Antibody substitutions against a phasin protein from Rhodobacterales

Target, phasin protein from Rhodobacterales: MSDLELFTKAMHGAAELVDRYGEEFLPAFIAMEEQVRIAQQQSTAMSRALATAKEMAAKSRRSKSYQR

Starting antibody, heavy-chain and light-chain variable domains, each numbered sequentially from its own first residue: VH: QVQLQESGPGLVKPSETLSLTCTVSGGSISSSTDAWGWIRQPPGKGLEWIGSIFPWGFTRYNPSLKSRVTISVDTSKNQFSLKMNSMTAADTAVYYCAREGDLKDKSTGKYVEMSFDYWGQGTLVTVSS VL: QSALTQPPSVSGAPGQRVAISCTGSSANIGAGKHVHWYQQLPRTAPKLLIYGGSNRHSGVPDRFSGSQSGTSASLVITGLQPEDEADYFCQSFDPSSNSWVFGTGTKVTVL

Predicted complex (target, then binder):
């Protein structure tokens, strides 16, 4: 199970505890919400890095075409 | 049926750290709304809640013990643990692990405050030089 | 200040009724928090007896009943049996300290 899946389940559990028992569980929900945000950002990091590298290669190819 | 079993040393020297493990069987440490707790009872005295942990790592501690207590969970081993630093003779007690379960009021169908619905048999920890 | 107050002991003959009080405060029972009750037979672990003020846990005989009002709760045992000789503890949550609070405990003696 990925970190995103784990923290999403934890966030949902904390939300249910807030609904049942009130604000004593709100700090737990906020903490898990932040972990989900971090995990979501990390799950797209490879795609974003590869897109950046592709854009850099395209720029380099255009520069070389001006020399010939 | 869920069963809990405490394990660890029965004798701890003053100033040392107590380390106990609770092994859960007949069920799993997986529900995000169940908590798993430690309670102690000095010989001939009452019950004192030490703290509880949810499977996703959220902990709550007795404020009077919080500075020296750490509770952890290992869901892959179906276990949770207690560490208590700086033990003194006043910490001599039977230590219980228990499940803090969420039950519904039978007449309304709504959840009530969580309760310790299953307990281990307890393990005596003596602090002596 | 954090413990719930119970009488140290109560007694009754077989077949009789005994009642155990549990007195808290506005910080716990009086904040609308449910009271749970635990039975501890001699040299055994506690077991859940009554939860949510008045609900009997699985396997608990109907001669045990619980109620709560205001800042207090009560456990009543009717038809007292020799096997009911045990220690009884109430419990409530204190939201201001985010902690569970147990009662001082009551020893029930069957005469």
């Amino acid at each position: 199970m990925s970190d995103l899946e784990l923290f999403t389940k934890a966030m949902h559990g904390a939300a249910e505890l807030v609904d049942r028992y009130g604000e004593e569980f709100l700090p737990a929900f906020i903490a898990m919400e932040e972990q989900v945000r971090i995990a979501q950002q990390q799950s797209t990091a490879m795609s974003r890095a590869l897109a950046t590298a592709k854009e850099m290669a395209a720029k380099s190819r255009r520069s070389k075409s001006y020399q010939r | 049926q869920v069963q809990l079993q405490e394990s660890g040393p029965g004798l701890v020297k003053p100033s040392e750290t107590l380390s106990l493990t609770c092994t859960v069987s007949g069920g799993s440490i997986s529900s995000s709304t169940d908590a798993w707790g430690w309670i102690r009872q000095p010989p001939g005295k009452g019950l004192e809640w030490i703290g509880s942990i949810f499977p996703w790592g959220f902990t709550r501690y007795n404020p009077s013990l919080k500075s020296r207590v750490t509770i952890s969970v290992d869901t892959s081993k179906n276990q949770f643990s207690l560490k208590m630093n700086s033990m003194t003779a006043a910490d001599t007690a039977v230590y219980y692990c228990a499940r803090e379960g969420d039950l519904k009021d039978k007449s309304t169908g709504k959840y009530v405050e969580m309760s310790f619905d299953y307990w281990g048999q307890g393990t005596l920890v003596t602090v002596s030089s | 200040q954090s413990a719930l107050t119970q009488p140290p002991s109560v007694s009754g003959a077989p077949g009789q009724r005994v009642a155990i009080s549990c007195t808290g405060s506005s910080a716990n029972i009086g904040a609308g928090k449910h009271v749970h009750w635990y039975q501890q037979l001699p040299r055994t672990a506690p077991k859940l007896l009554i939860y949510g003020g008045s609900n009997r846990h699985s396997g608990v005989p109907d001669r045990f009943s619980g109620s709560q009002s205001g800042t207090s709760a009560s456990l009543v045992i009717t038809g007292l049996q020799p096997e009911d000789e045990a220690d009884y503890f109430c419990q409530s949550f204190d939201p201001s300290s985010n902690s569970w609070v147990f009662g001082t405990g009551t020893k029930v003696t069957v005469l």

No binding experiment stands behind anything below: the structures and the effects on binding are all computed predictions.

1. Problem: Arg60 sits in the second heavy-chain loop, CDR-H2. What happens when the template, here the starting antibody, takes p.Arg60Phe, trading a long positive side chain for an aromatic ring? Solution: The mutant ranks lower than the template, a plain predicted loss, and the substitution is dropped. The model settles on no reliable placement against the target for either Arg60 or Phe60, so the contacts cannot explain the result.

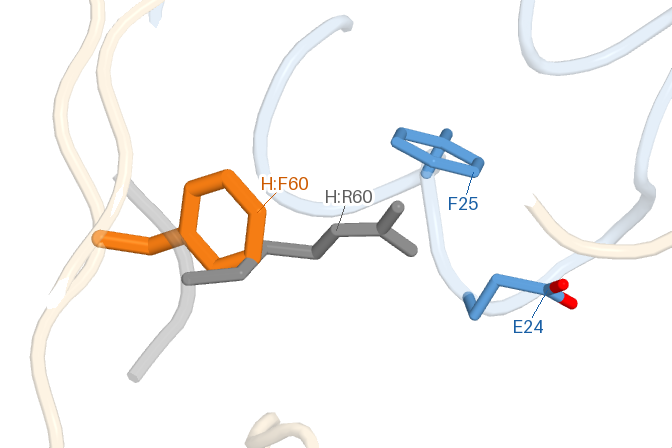
Heavy-chain p.Arg60Phe with the old side chain in gray, the new one in orange, and target residues Glu24 and Phe25 in blue. Only one of the repeated predictions is pictured each time, with dashes for its possible hydrogen bonds; the description keeps to bonds found in a majority of the models.

2. Problem: Val112 lies in the long third heavy-chain loop, CDR-H3. Does p.Val112Tyr, which replaces a small greasy side chain with a large aromatic one carrying a hydroxyl, change anything? Solution: Predicted binding is essentially unchanged, and the template stays as it was. Neither the valine nor the tyrosine is placed with any certainty, so there is no contact to credit or blame.

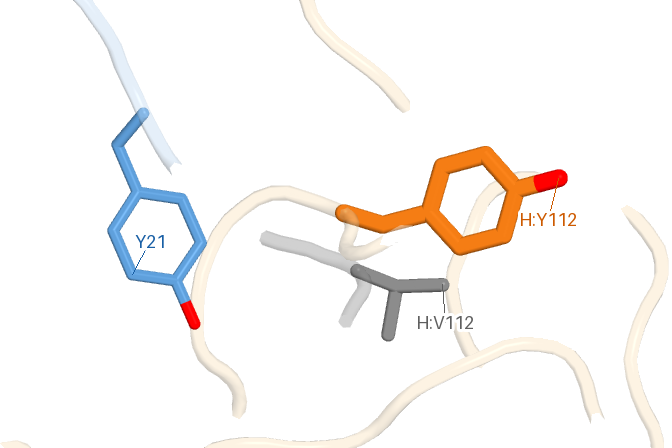
Heavy-chain p.Val112Tyr beside target residue Tyr21.

3. Problem: Now two substitutions arrive together, heavy-chain p.Glu113Asp in CDR-H3 + light-chain p.Asn98Ser in CDR-L3. The first keeps its negative charge on a shorter side chain; the second swaps an amide for a small hydroxyl. Which way does the pair go? Solution: The pair is predicted to be advantageous, and both substitutions enter the template. Where the earlier model showed no dependable contacts, Asp113 now lightly grazes target Tyr21, while Ser98 holds no lasting contact. That is thin evidence for a mechanism, and nothing here separates one substitution's share from the other's.

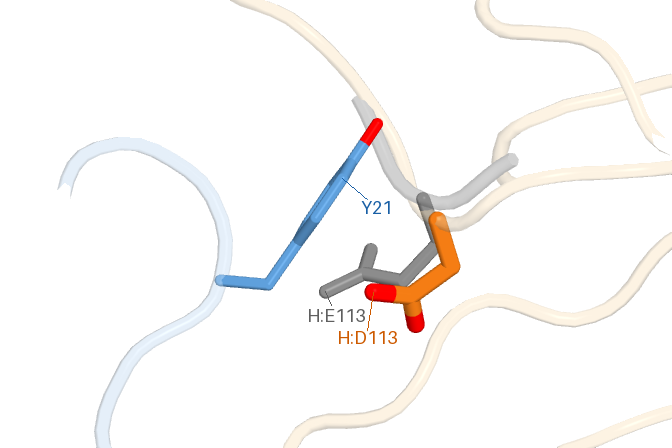
Heavy-chain p.Glu113Asp, one of the two substitutions, near target residue Tyr21.

4. Problem: Another pair: heavy-chain p.Thr33Asp in CDR-H1 + heavy-chain p.Phe58Val in CDR-H2. One brings in a negative charge, the other shrinks an aromatic ring to a small branched side chain. Can the template absorb both? Solution: No; the double mutant is predicted to be severely damaging and is set aside. In the template, Thr33 rests against target Glu16, Leu17 and Arg20, and Phe58 against target Phe25 and Ala28. With both replaced, the model cannot place either new side chain reliably. Aspartate near Glu16 may be repelled, but the pair does not show which change costs more.

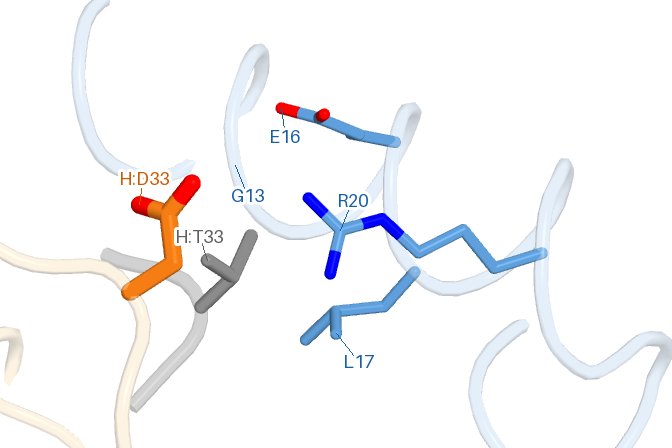
Heavy-chain p.Thr33Asp laid onto the earlier design's pose, with target residues Gly13, Glu16, Leu17 and Arg20.

5. Problem: Take CDR-H2 position 58 alone. Would p.Phe58Met, still greasy but flexible and without a ring, serve as well as phenylalanine? Solution: It comes out behind in the prediction, by a plain margin, so Phe58 stays in the template. The phenylalanine lies against target Phe25 and Ala28; the methionine has no trustworthy placement there. A likely reason is that this patch suits a flat aromatic surface, which methionine lacks.

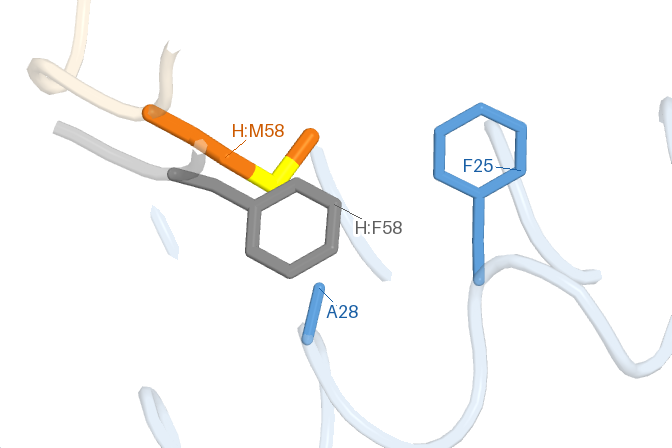
Heavy-chain p.Phe58Met beside target residues Phe25 and Ala28.

6. Problem: What of p.Phe58Pro at the same CDR-H2 position, where a small, rigid ring that is not aromatic takes the place of phenylalanine? Solution: A large predicted loss follows, and the template keeps its phenylalanine. Again the contacts with target Phe25 and Ala28 give way to a side chain the model cannot confidently position. Proline offers far less greasy surface than phenylalanine, which probably contributes.

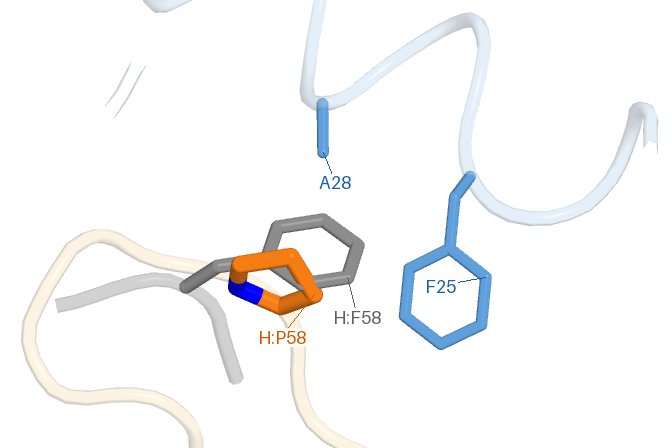
Heavy-chain p.Phe58Pro beside target residues Phe25 and Ala28.

7. Problem: Position 58 can also grow. How does p.Phe58Trp fare, with a wider aromatic side chain in the same CDR-H2 loop? Solution: This mutant ranks higher than the template and replaces it. Phe58 covers target Phe25 and Ala28; Trp58 instead covers target Pro27, Ala28 and Ala31. Its larger aromatic face plausibly suits these small, greasy residues, even though the contact with Phe25 is given up.

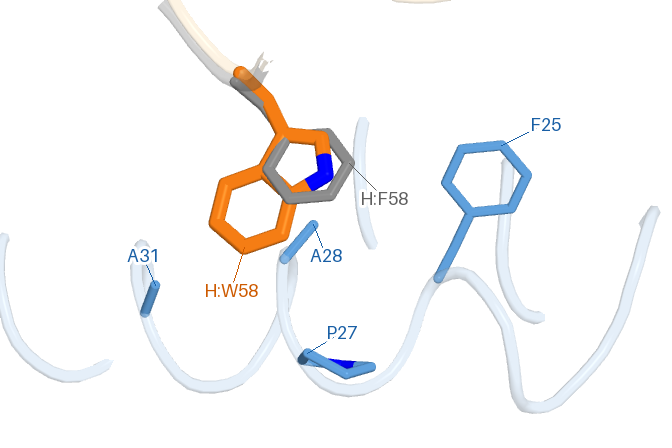
Heavy-chain p.Phe58Trp with target residues Phe25, Pro27, Ala28 and Ala31.

8. Problem: Next door to Thr33, in CDR-H1, sits Ser32. What does p.Ser32Thr do, given that it keeps the hydroxyl and adds only a methyl group? Solution: Predicted binding is improved, and Thr32 joins the template. The serine only brushes target Gly13 and Leu17, whereas the threonine settles against target Lys9. The extra methyl may supply the surface needed to rest on the greasy part of the lysine side chain.

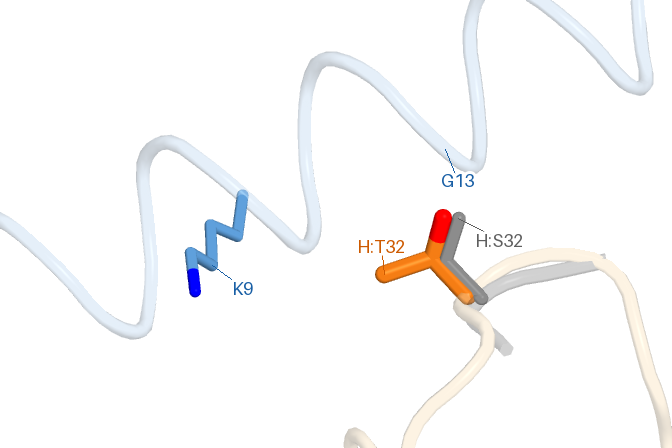
Heavy-chain p.Ser32Thr with target residues Lys9 and Gly13.

9. Problem: With tryptophan now at CDR-H2 position 58, is its bulk really needed, or would p.Trp58Val do? Solution: The bulk seems to matter, because the valine mutant falls far behind in the prediction and is not kept. Trp58 lies over target Pro27 and Ala28, while Val58 has no placement the model trusts. Valine is greasy but small and has no aromatic face, so greasiness alone does not appear to be enough here.

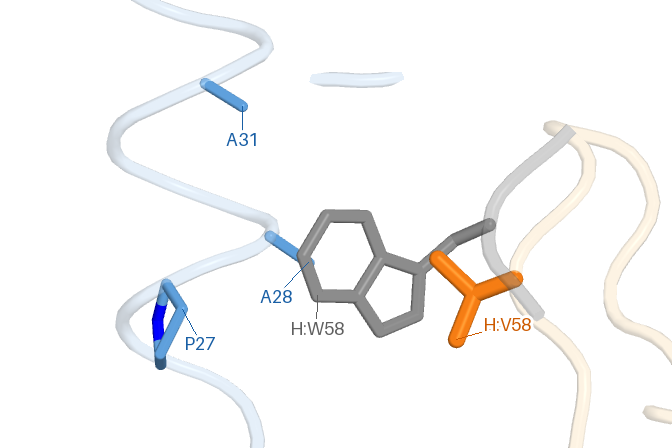
Heavy-chain p.Trp58Val with target residues Pro27, Ala28 and Ala31.

10. Problem: Tyr111 stands in CDR-H3. Can p.Tyr111Leu, which keeps some greasy bulk but removes the ring and its hydroxyl, replace it? Solution: The substitution is predicted to be strongly damaging, and Tyr111 remains in the template. The tyrosine lies against target Arg20, a contact that cannot be read with confidence once leucine is there. An aromatic ring can sit favorably beside a positive charge in a way leucine cannot, which may account for much of the loss.

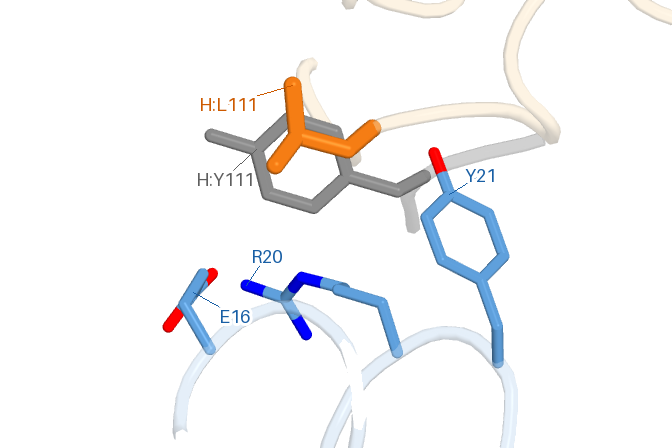
Heavy-chain p.Tyr111Leu with target residues Glu16, Arg20 and Tyr21.

11. Problem: Elsewhere in CDR-H3 is Asp102. What follows from p.Asp102Phe, which exchanges a negative charge for an aromatic ring? Solution: Predicted binding is greatly reduced, and the template does not change. Asp102 forms a salt bridge with target Arg20; Phe102 is left without a dependable position. The simplest inference is that the positive arginine wants a negative partner, and phenylalanine carries no charge.

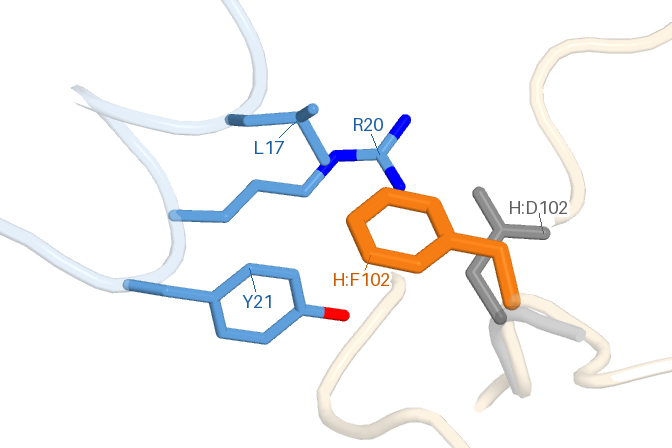
Heavy-chain p.Asp102Phe laid onto the earlier design's pose, with target residues Leu17, Arg20 and Tyr21.

12. Problem: Phe54 belongs to CDR-H2, as does Trp58. Is p.Phe54Met, a greasy side chain of similar reach but no ring, an acceptable stand-in? Solution: It ranks far lower than the template and goes no further. Phe54 touches target Leu17 and Phe25; Met54 keeps Leu17 but loses Phe25. The hydrogen bond from the backbone of heavy-chain Val112 to target Tyr21 disappears as well. Losing the aromatic ring probably weakens the hold on Phe25, though why the distant hydrogen bond goes too is not clear from the contacts.

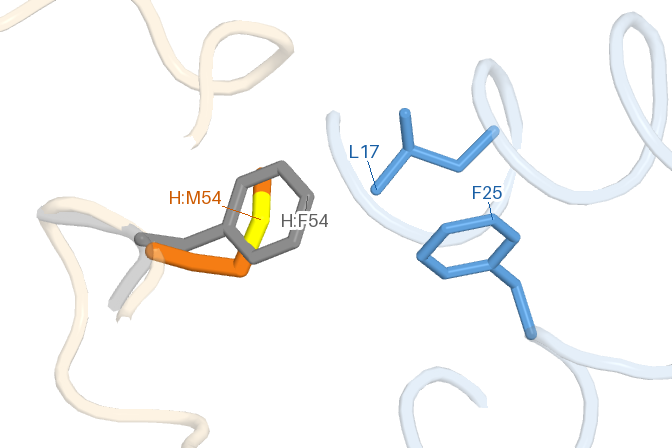
Heavy-chain p.Phe54Met with target residues Leu17 and Phe25.

13. Problem: Return to CDR-H1. How does the template respond to p.Thr33Lys, a long, positively charged side chain in place of a compact one? Solution: Badly: a large predicted loss, with Thr33 retained. The threonine's contacts with target Glu16, Leu17 and Arg20 are replaced by a lysine that the model cannot place securely. Glu16 might have welcomed a positive charge, but Arg20 would repel it, and the added length may not fit where threonine did.

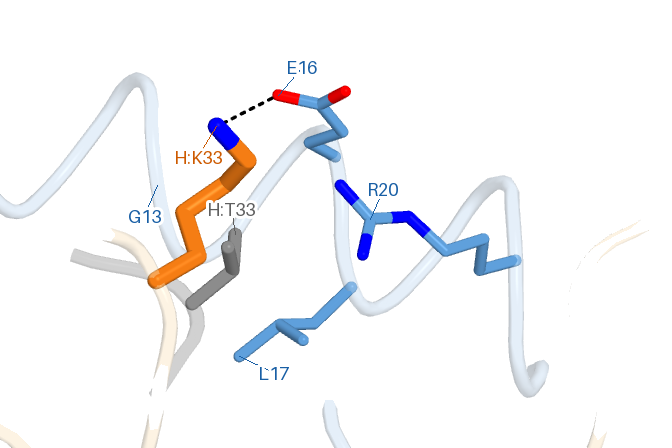
Heavy-chain p.Thr33Lys with target residues Gly13, Glu16, Leu17 and Arg20.

14. Problem: If charge and length are a concern at position 33, is p.Thr33Ser, which simply removes a methyl group from this CDR-H1 side chain, tolerated? Solution: Even this small trim is predicted to be severely damaging, so the threonine stays. Its contacts with target Glu16, Leu17 and Arg20 are no longer seen with confidence. The missing methyl is the only chemical difference, which suggests that it matters, although so large an effect from so small a change is hard to explain fully from contacts.

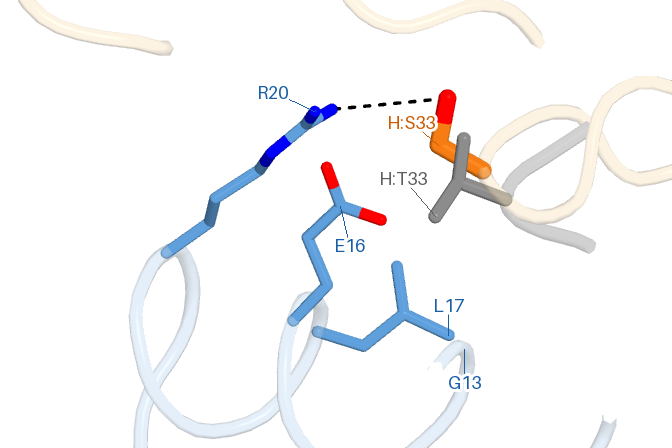
Heavy-chain p.Thr33Ser with target residues Gly13, Glu16, Leu17 and Arg20.

15. Problem: Consider heavy-chain p.Met114Ile in CDR-H3 + light-chain p.Phe93Arg in CDR-L3. One trades a flexible greasy side chain for a stiffer branched one; the other trades a ring for a positive charge. What is the net effect? Solution: The double mutant comes out level with the template in the prediction, and neither substitution is adopted. Ile114 still rests on target Tyr21, as Met114 does. Arg93 keeps phenylalanine's contact with target Glu24 and adds a salt bridge to it, but the hydrogen bond from the Val112 backbone to Tyr21 is lost. A gain and a loss may be cancelling, though the pair alone cannot prove it.

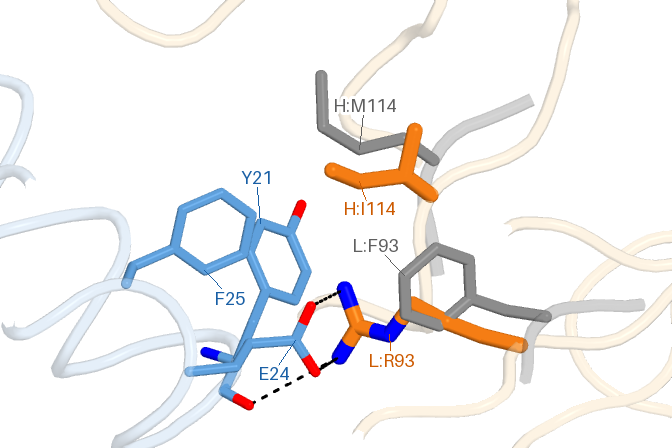
Light-chain p.Phe93Arg and heavy-chain p.Met114Ile with target residues Tyr21, Glu24 and Phe25.

16. Problem: What about heavy-chain p.Thr32Gln in CDR-H1 + heavy-chain p.Asp102Tyr in CDR-H3, a longer polar side chain together with an uncharged aromatic one? Solution: The pair is predicted to be heavily damaging, and the template is unchanged. Thr32 loses its readable contact with target Lys9, and Asp102 its salt bridge with target Arg20. Losing the negative charge fits the failure of phenylalanine at 102, but glutamine's share remains unknown.

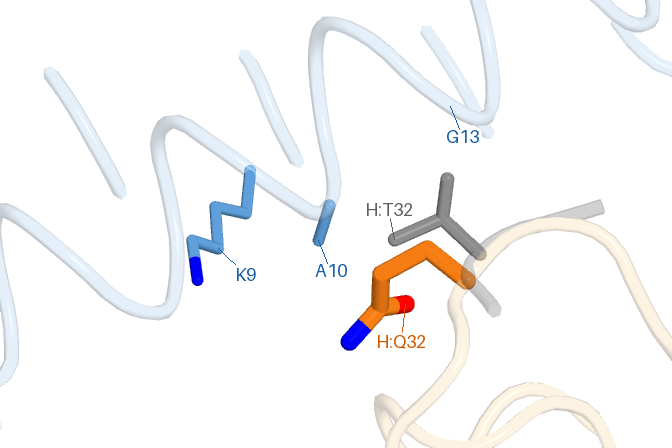
Heavy-chain p.Thr32Gln laid onto the earlier design's pose, with target residues Lys9, Ala10 and Gly13.

17. Problem: Finally for CDR-L3, what does light-chain p.Phe93Arg do by itself, with heavy-chain Met114 left in place? Solution: It is predicted to be advantageous, and Arg93 is carried into the template. Phe93 merely lies against target Glu24; Arg93 does so too and also forms a salt bridge, a natural match of opposite charges. Since the same substitution only broke even alongside p.Met114Ile, the isoleucine appears to carry a cost in that pairing.

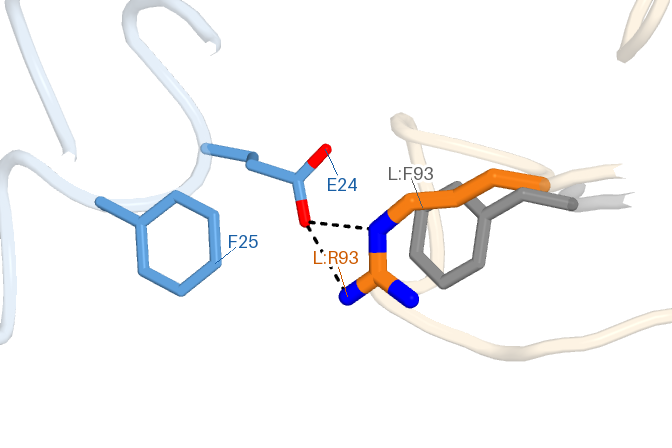
Light-chain p.Phe93Arg with target residues Glu24 and Phe25.

The template now stands as the best design overall, predicted to rank far above the starting antibody, with a modelled interface of moderate confidence. It carries heavy-chain p.Ser32Thr + p.Phe58Trp + p.Glu113Asp and light-chain p.Phe93Arg + p.Asn98Ser: VH: QVQLQESGPGLVKPSETLSLTCTVSGGSISSTTDAWGWIRQPPGKGLEWIGSIFPWGWTRYNPSLKSRVTISVDTSKNQFSLKMNSMTAADTAVYYCAREGDLKDKSTGKYVDMSFDYWGQGTLVTVSS VL: QSALTQPPSVSGAPGQRVAISCTGSSANIGAGKHVHWYQQLPRTAPKLLIYGGSNRHSGVPDRFSGSQSGTSASLVITGLQPEDEADYFCQSRDPSSSSWVFGTGTKVTVL

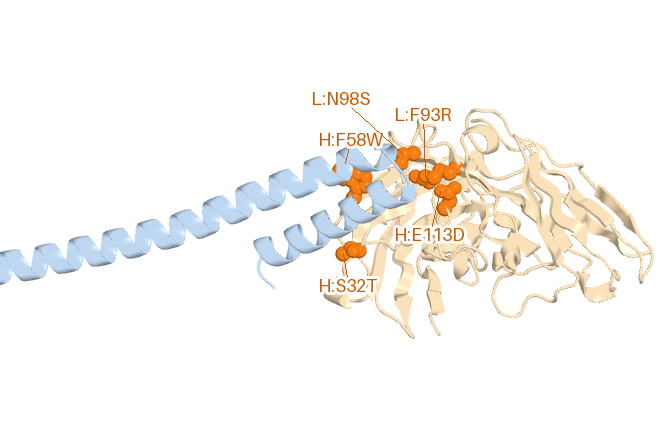
The whole final complex, with the target in pale blue, the antibody in pale orange, and side chains that differ from the start as orange spheres.

What, then, does this target want from a binder? The predictions favor broad aromatic side chains in CDR-H2 over its greasy helical surface. At heavy-chain 58, tryptophan leads, phenylalanine follows, and methionine, proline and valine are best avoided. Phe54 should keep its ring for Leu17 and Phe25. Trp56, never varied here, covers Ala10, Ala14, Leu17, Ala28 and Met32, and seems worth keeping.

The charged residues want matched partners. Arg20 favors a negative side chain at heavy-chain 102 and an aromatic one at 111; Glu24 favors a positive one at light-chain 93. In CDR-H1, threonine is favored at both 32 and 33. At 33, serine and lysine each fail alone, and aspartate fails in a pair; at 32, glutamine is doubtful, having been tried only alongside a damaging change.

Around Tyr21, the model favors keeping Met114, the backbone hydrogen bond from Val112, and light-chain Lys33, whose side chain hydrogen-bonds to the tyrosine's backbone. Asp113 and light-chain Ser98, the latter finally hydrogen-bonded to Glu24, came in together, so their separate worth is unsettled.